# Substitutions in a minibinder against LptC

The target is the LPS export ABC transporter periplasmic protein LptC, from unclassified Elusimicrobiota.

Target sequence: MGLKQYKLLILFLLFILSCNTNSINNVEKTQDNTPSPPEQVLNKFSAYGTKEGKKIWYLTAEKAYVYESKNIALLEKFNVKFFKTDKNTNLPTNQISSVIKSNKGEMDIGKNDFHTIGKTTVITADNEILECEDLKYVDREKKIFTDSSVVITRKDSVIKGKGLEATPDLSSVIVKNNRVEIKK

Starting minibinder (89 residues): GEYPREIIIEGLYRLRIWFYIYRDGDTVVLYPEYSEEPLERPPETEEDRERVRRARRALFREFRRQVREAVRELLGDDDPDDDIDFEFE

The predicted pose of the binder on its target:
Amino acid sequence: MGLKQYKLLILFLLFILSCNTNSINNVEKTQDNTPSPPEQVLNKFSAYGTKEGKKIWYLTAEKAYVYESKNIALLEKFNVKFFKTDKNTNLPTNQISSVIKSNKGEMDIGKNDFHTIGKTTVITADNEILECEDLKYVDREKKIFTDSSVVITRKDSVIKGKGLEATPDLSSVIVKNNRVEIKK
Amino acid sequence: GEYPREIIIEGLYRLRIWFYIYRDGDTVVLYPEYSEEPLERPPETEEDRERVRRARRALFREFRRQVREAVRELLGDDDPDDDIDFEFE
Repeated sequence: MGLKQYKLLILFLLFILSCNTNSINNVEKTQDNTPSPPEQVLNKFSAYGTKEGKKIWYLTAEKAYVYESKNIALLEKFNVKFFKTDKNTNLPTNQISSVIKSNKGEMDIGKNDFHTIGKTTVITADNEILECEDLKYVDREKKIFTDSSVVITRKDSVIKGKGLEATPDLSSVIVKNNRVEIKK
Repeated sequence: GEYPREIIIEGLYRLRIWFYIYRDGDTVVLYPEYSEEPLERPPETEEDRERVRRARRALFREFRRQVREAVRELLGDDDPDDDIDFEFE
């Protein structure tokens, strides 16, 4: 129960004590193999990444299956809000730059990385939409990646490919395609 | 020859397509990649966004033109039907 758990529990209890059973971000140990039973099952899970005390992103899920010994949470019906950066301070603001949504995913609690499993959408503040079948966020790089087919829909354009590397707000994007054959 | 071909349009964004294209038997093989990034600032006005959209259309138009021309050179005079995954509509 140490002091660290009390700090996590204090932040967590504010969310846990809201209406429905709330989820918390727990960082503990134990190795686990799927389909091993989870160490905790949380209704309403949340997690966030920060820079100098301000949120870079905020993740919520309806349900989480936590394997603390592996630093993994399996997530159901989750979304991640990313926040705009102030140009002058280079710190996050409270304004949303994009939202990632998926019905299933997995979070690496130790690294604050996550990936979606199955249909994924990213919607930016400018109403640009990325659709793909899996998406990985790497917190150290602040970037999203996929090797699956992608569709980016903008006001007057659609970009399609297979493979993507981008910022979560889609302001910088690389769209790849594997080998394409053109018949004779 | 061996080196990738590249198309770049710079404005508010650097828009870039690079690709390899060559003949393998009776087919032409294409390996494309598209990228975009802001050079100094993201588009702030609708006029900025329209400028970027026009540049994207121009980039992909030139890409399709170059691919068609390369396929024609590699396979002969017939214009092929392109199956290119990078599209703007």

All structures and binding changes described here are computational predictions, and none is a laboratory measurement.

## L75E, D85N and F88Q

This triple mutant ranks worse than the starting design, which remains the reference for comparison. In the reference, binder L75 rests against target K184, D85 grazes target V180, and F88 lies against target S157 and I159. The mutant cannot be placed reliably on the target. Lost hydrophobic contact is a plausible cause, but the substitutions cannot be judged separately.

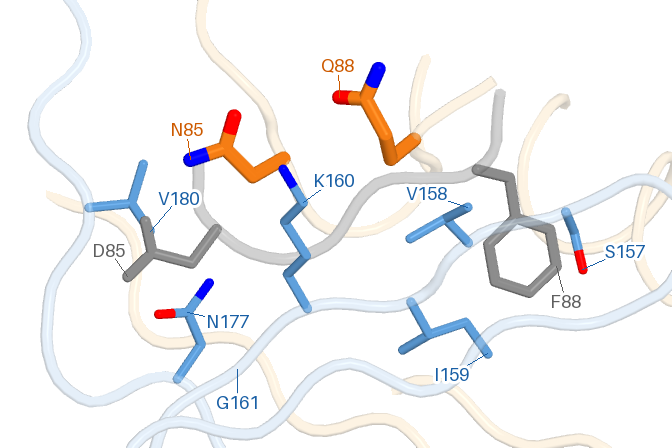
F88Q and D85N near target S157, I159 and V180, with old side chains in gray, new ones in orange and target residues in blue. In every panel, a dashed line is a polar contact in that particular model; some don't hold up in repeat predictions, and the text doesn't count them.

## E36Y

E36Y is predicted to be harmful. E36, on binder strand 3, forms a salt bridge with target R154 and a backbone hydrogen bond with target V173. Tyrosine lacks the charge for that bridge, which may be why the mutant has no well-defined binding mode.

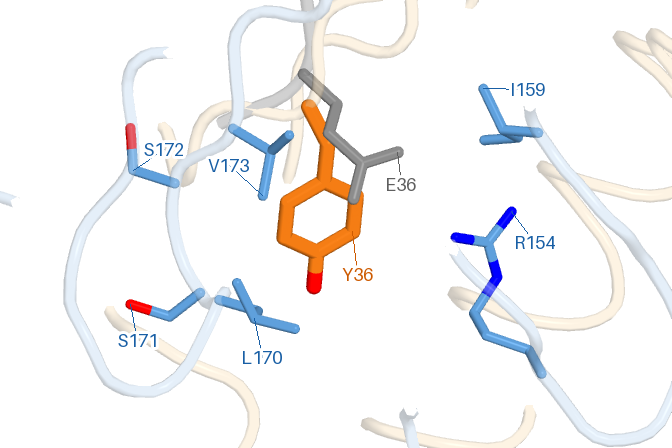
E36Y with target R154, V173 and nearby residues.

## E36I

With E36I, the modelled interaction gets weaker, and the binder's placement is uncertain. Isoleucine generally suits strands, yet like tyrosine it cannot form a salt bridge with target R154. Together, the two mutants suggest that the negative charge matters here.

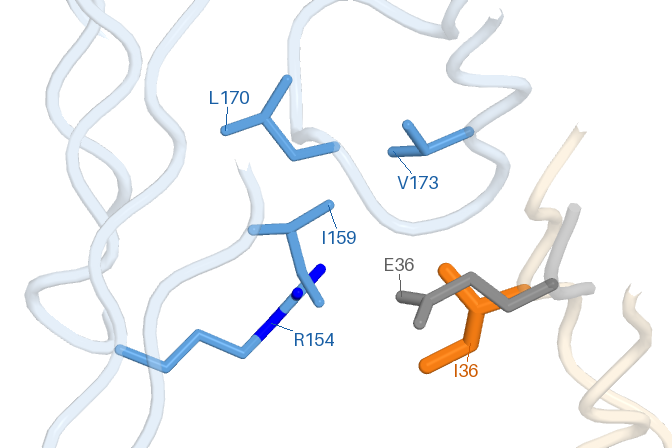
E36I with target R154, I159, L170 and V173.

## L30E

L30E is predicted to be harmless, but brings no gain and is not kept. L30, on binder strand 3, meets target V180 through both its side chain and a backbone hydrogen bond. The glutamate lies against target R179 instead. The backbone bond from binder V28 to target I182 disappears, as does binder D26's contact with target K184. Binder R23 no longer sits near the like-charged K184, which may offset these losses.

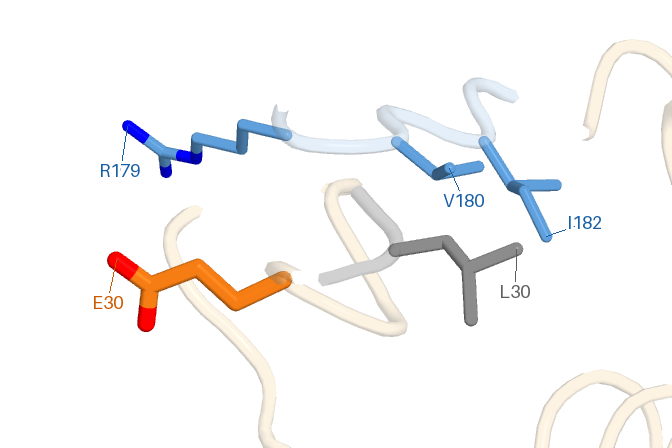
L30E beside target R179, V180 and I182.

## P4Y

P4Y ranks about level with the reference, which stays unchanged. Neither proline nor tyrosine makes a consistent target contact from this position on binder strand 1, so the larger ring apparently has nothing to add.

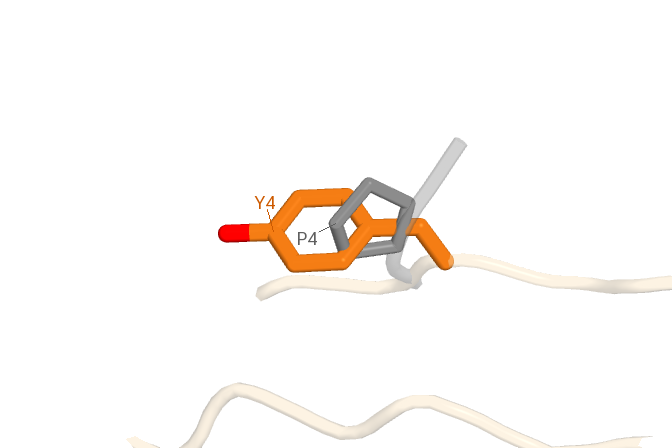
P4Y, with no target residue close enough to be drawn.

## E89K

The predicted effect of E89K is neutral, and it is not adopted. The binder's terminal glutamate only brushes target D156, S157 and V158, and the lysine keeps a faint contact with V158. Binder D26 loses contact with target K184. The side chain at 89 seems too loosely engaged for its charge to matter.

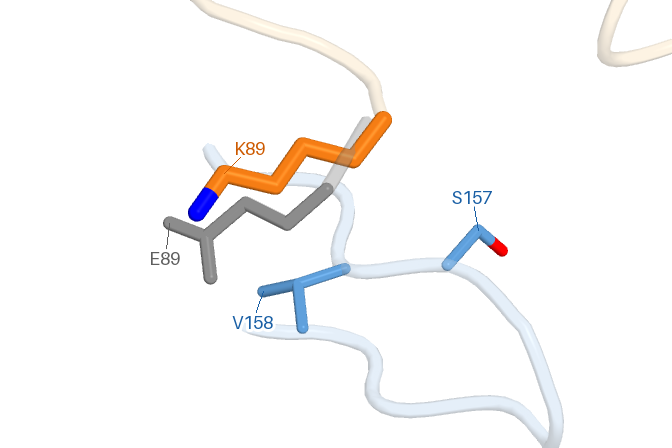
E89K near target S157 and V158.

## R49K

R49K ranks better and becomes the reference. R49, on binder helix 1, has no lasting contact with the target, whereas the lysine sits against target D126 and forms a salt bridge with it. Both residues are positive, so the gain probably reflects how the charge is positioned. It comes even though binder F88 loses contact with target I159.

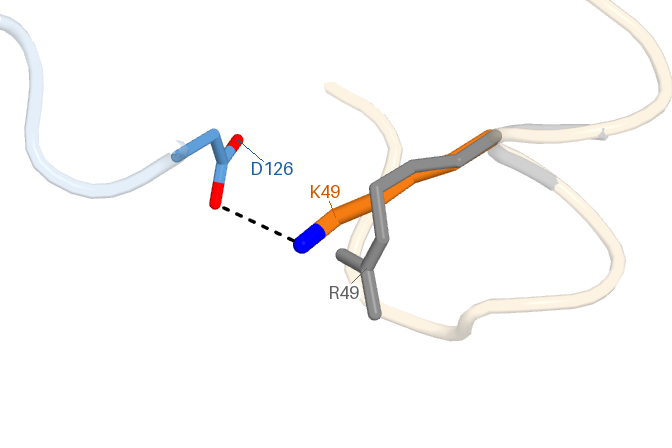
R49K and target D126, with the old binder laid onto the new pose.

## V29E

Added to the R49K reference, V29E has a negative predicted effect. V29, on binder strand 3, lies against target R179. The glutamate keeps that contact and adds a salt bridge, but binder D24 loses its own bridge to R179, and the new charge is close to target E181. Exchanging one bridge for another while adding repulsion may outweigh the contacts gained from binder E33 to target K176 and binder I84 to target I182.

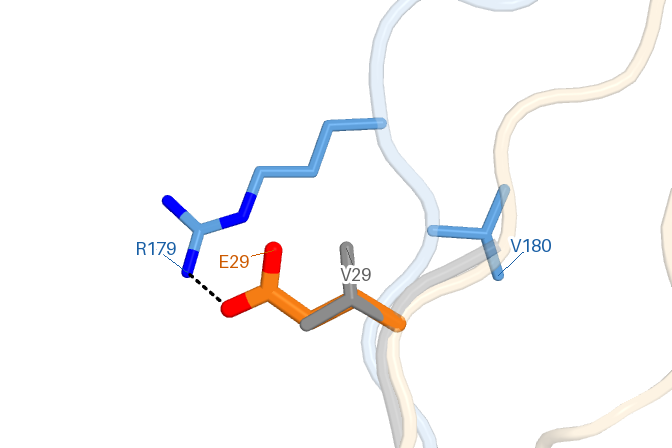
V29E near target R179 and V180, with the old binder laid onto the new pose.

## P38V

P38V ranks far worse, and no dependable complex is predicted. P38, on binder strand 3, makes only glancing contact with target S171 and S172, too little to explain such a loss. Proline's restriction of the backbone may help shape this end of the strand.

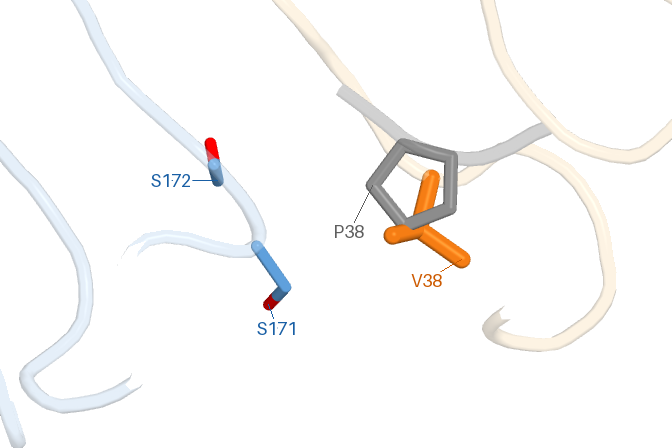
P38V beside target S171 and S172.

## R57Y

The modelled interaction gets weaker with R57Y. In the reference, R57 on binder helix 1 forms a salt bridge with target D156. Tyrosine loses the bridge and finds no regular partner in its place, which may contribute to the decline.

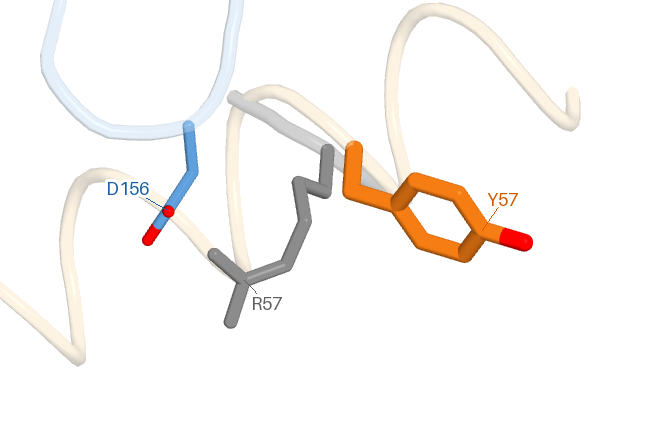
R57Y and target D156.

## V29I

V29I leaves the ranking essentially unchanged and is not carried forward. Isoleucine rests against target R179 as valine does, and neighboring binder L30 gains contact with target I182. The position appears to accept a slightly larger uncharged side chain without benefiting from it.

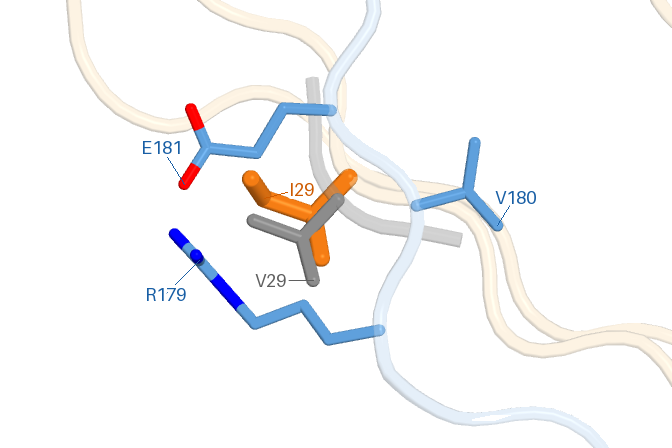
V29I alongside target R179, V180 and E181.

## L30V, R53V and V67Y

Together, these substitutions are predicted to be harmful. Binder V30 keeps the backbone bond to target V180 but loses leucine's side-chain contact. On binder helix 1, V53 touches target D156 where the arginine met target K155, and Y67 leans on target I182, which the valine scarcely reached.

Binder V71 loses contact with I182, and salt bridges from binder E44 to target K87 and binder R57 to target D156 disappear. A hydrogen bond from binder L75 to target K184 and a bridge from binder E87 to target K160 form, but apparently do not compensate. No single substitution can be blamed.

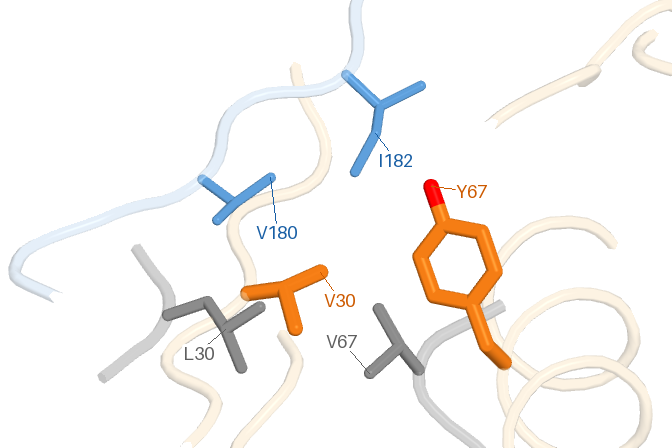
L30V and V67Y near target V180 and I182.

## P32N, Y34D and P38L

The predicted effect of this mutant is strongly negative. All three positions lie on binder strand 3. In the reference, P32 and Y34 make backbone hydrogen bonds with target N177 and V175, Y34 covers target I159, and P38 skims target S171 and S172. The mutant's position on the target is unresolved. Aspartate is a poor partner for a hydrophobic isoleucine, but P38V suggests that losing proline 38 could be enough by itself.

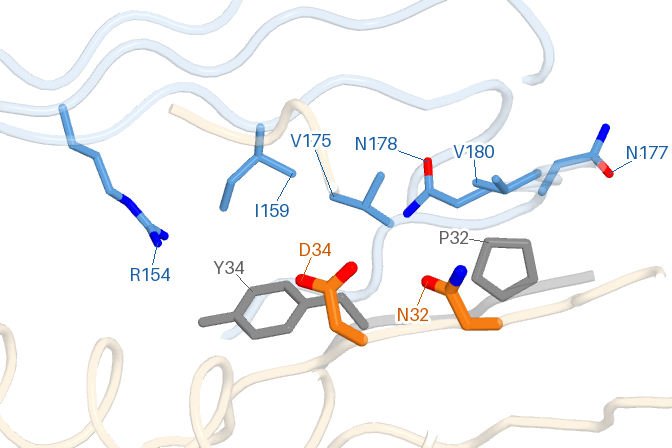
Y34D and P32N with target I159, V175, N177 and their neighbors.

## R53N

R53N is predicted to be harmless, though it does not replace the reference. Binder R53 lies against the like-charged target K155, while asparagine only lightly contacts target D156 and S157. Binder R57 also loses its bridge to D156. Reduced repulsion may balance the lost contacts, and the result suggests that the R57 bridge is not indispensable.

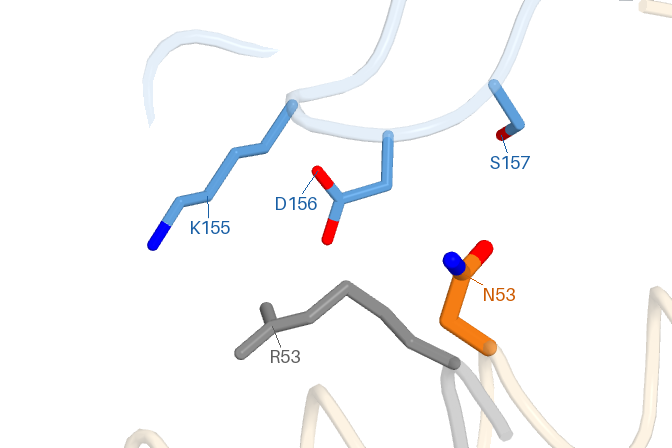
R53N near target K155, D156 and S157.

## E87P

With E87P, the modelled interaction gets much stronger, and the reference now carries R49K and E87P. E87, in the binder's C-terminal loop, has no persistent target contact. The proline touches target V180 and makes a backbone hydrogen bond with target K160. Binder F60, I84 and F88 also gain contacts with target S157, I182 and I159, respectively. Proline can accept a hydrogen bond through its carbonyl, and its rigid ring may hold the loop in a shape that fits the target's strand.

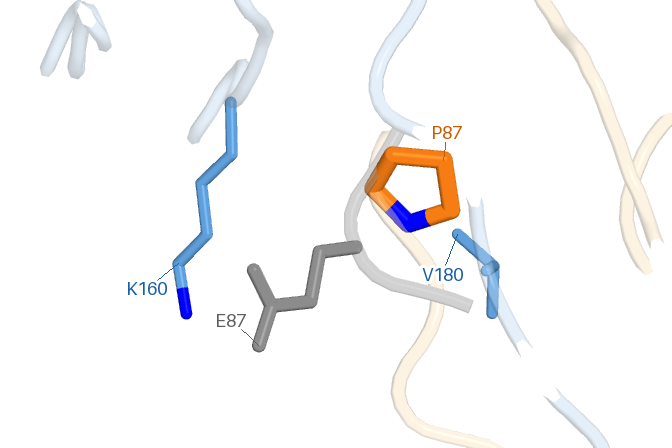
E87P with target K160 and V180.

## L75R

L75R ranks about the same as the new reference, which is retained. Both side chains reach from binder helix 1 to target K184. The arginine adds a hydrogen bond to the backbone of target I182, while binder V71 loses contact with that residue, so the two changes may cancel.

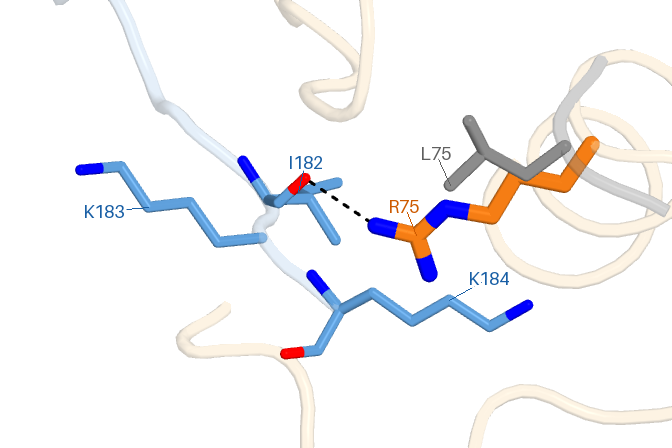
L75R beside target I182, K183 and K184.

## Y13N, L30V and Y34I

This combination is predicted to be very harmful and yields no trustworthy arrangement of the complex. In the reference, Y13 on binder strand 2 hydrogen-bonds to the backbone of target S171. Binder L30 and Y34 pair with the target's backbone and set their side chains against target V180 and I159. Each replacement is smaller and may fall short of its partner, but their individual effects are unknown.

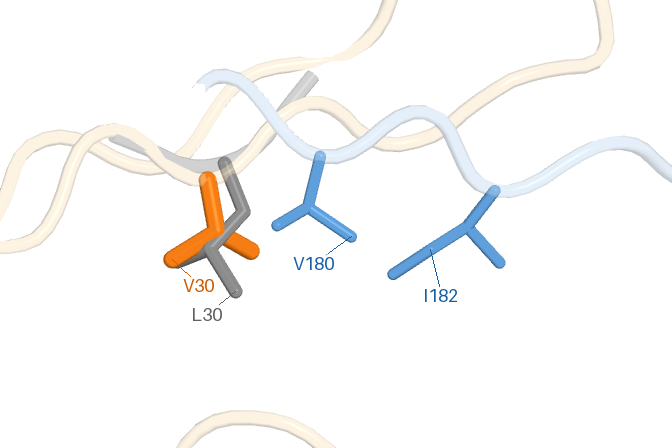
L30V near target V180 and I182, with the mutant laid onto the earlier design's pose.

## P32S, L75R and F88Y

This triple mutant is predicted to be helpful and becomes the reference. At binder position 32, the backbone hydrogen bond shifts from target N177 to N178. Binder Y88 keeps phenylalanine's contact with target I159 and also touches and hydrogen-bonds to N178. Binder R75 again bonds to the backbone of target I182, which again loses contact with binder V71. Binder Y13 and E36 settle against target S171 and V173, while binder E33 leaves target I174.

Since L75R alone is neutral, the gain may come from the bonds to N178: serine has the backbone NH that proline lacks, and tyrosine adds a hydroxyl. Neither is tested alone, so the credit belongs to the combination.

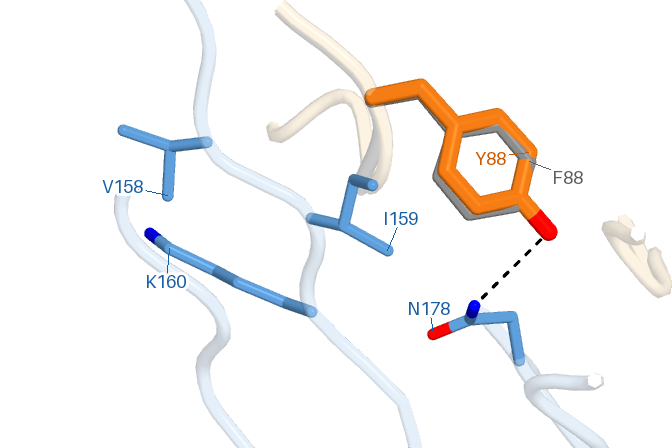
F88Y with target V158, I159, K160 and N178.

## The resulting design: P32S, R49K, L75R, E87P and F88Y

The best design carries these five substitutions. It ranks far better than the start, and its interface is predicted with confidence.

Final sequence: GEYPREIIIEGLYRLRIWFYIYRDGDTVVLYSEYSEEPLERPPETEEDKERVRRARRALFREFRRQVREAVRELRGDDDPDDDIDFPYE

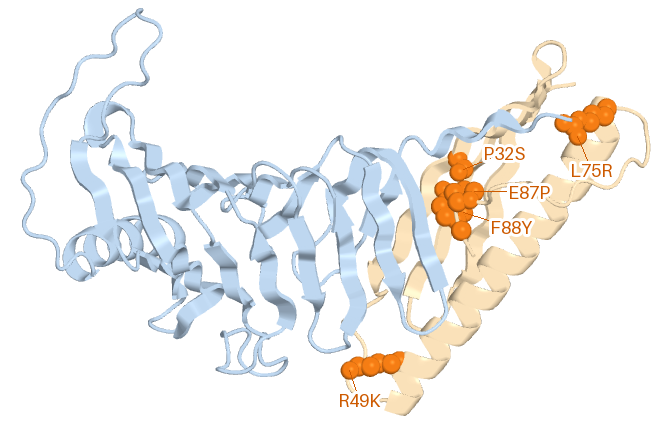
The whole final complex, with the target in pale blue, the binder in pale orange and side chains that differ from the start as orange spheres.

## What the predictions favor

The predictions favor backbone pairing along two target segments. On binder strand 3, positions 28, 30, 32, 34 and 36 bond to target I182, V180, N178, V175 and V173. In the binder's C-terminal loop, positions 87 and 89 bond to target K160 and V158. Proline at 87 gives the largest predicted gain from a single substitution.

Around this pairing, the best model covers target I159 with aromatic side chains at binder positions 34, 60 and 88, and target I182 with aliphatic ones at 28 and 84. Serine at 32 and tyrosine at 88 engage target N178, though they are supported only in combination with R75. The favored charges are binder glutamate 36 for target R154, binder lysine 49 for target D126 and, less certainly, binder arginine 57 for target D156. Binder position 29 suits valine or isoleucine.

The predictions argue against replacing binder P38, removing the charge at 36, putting tyrosine at 57, or placing glutamate at 29 near target E181. Both mutants that replace binder Y34 rank far worse, although each carries other substitutions. The single substitutions tried at binder positions 4, 30, 53, 75 and 89 make little predicted difference.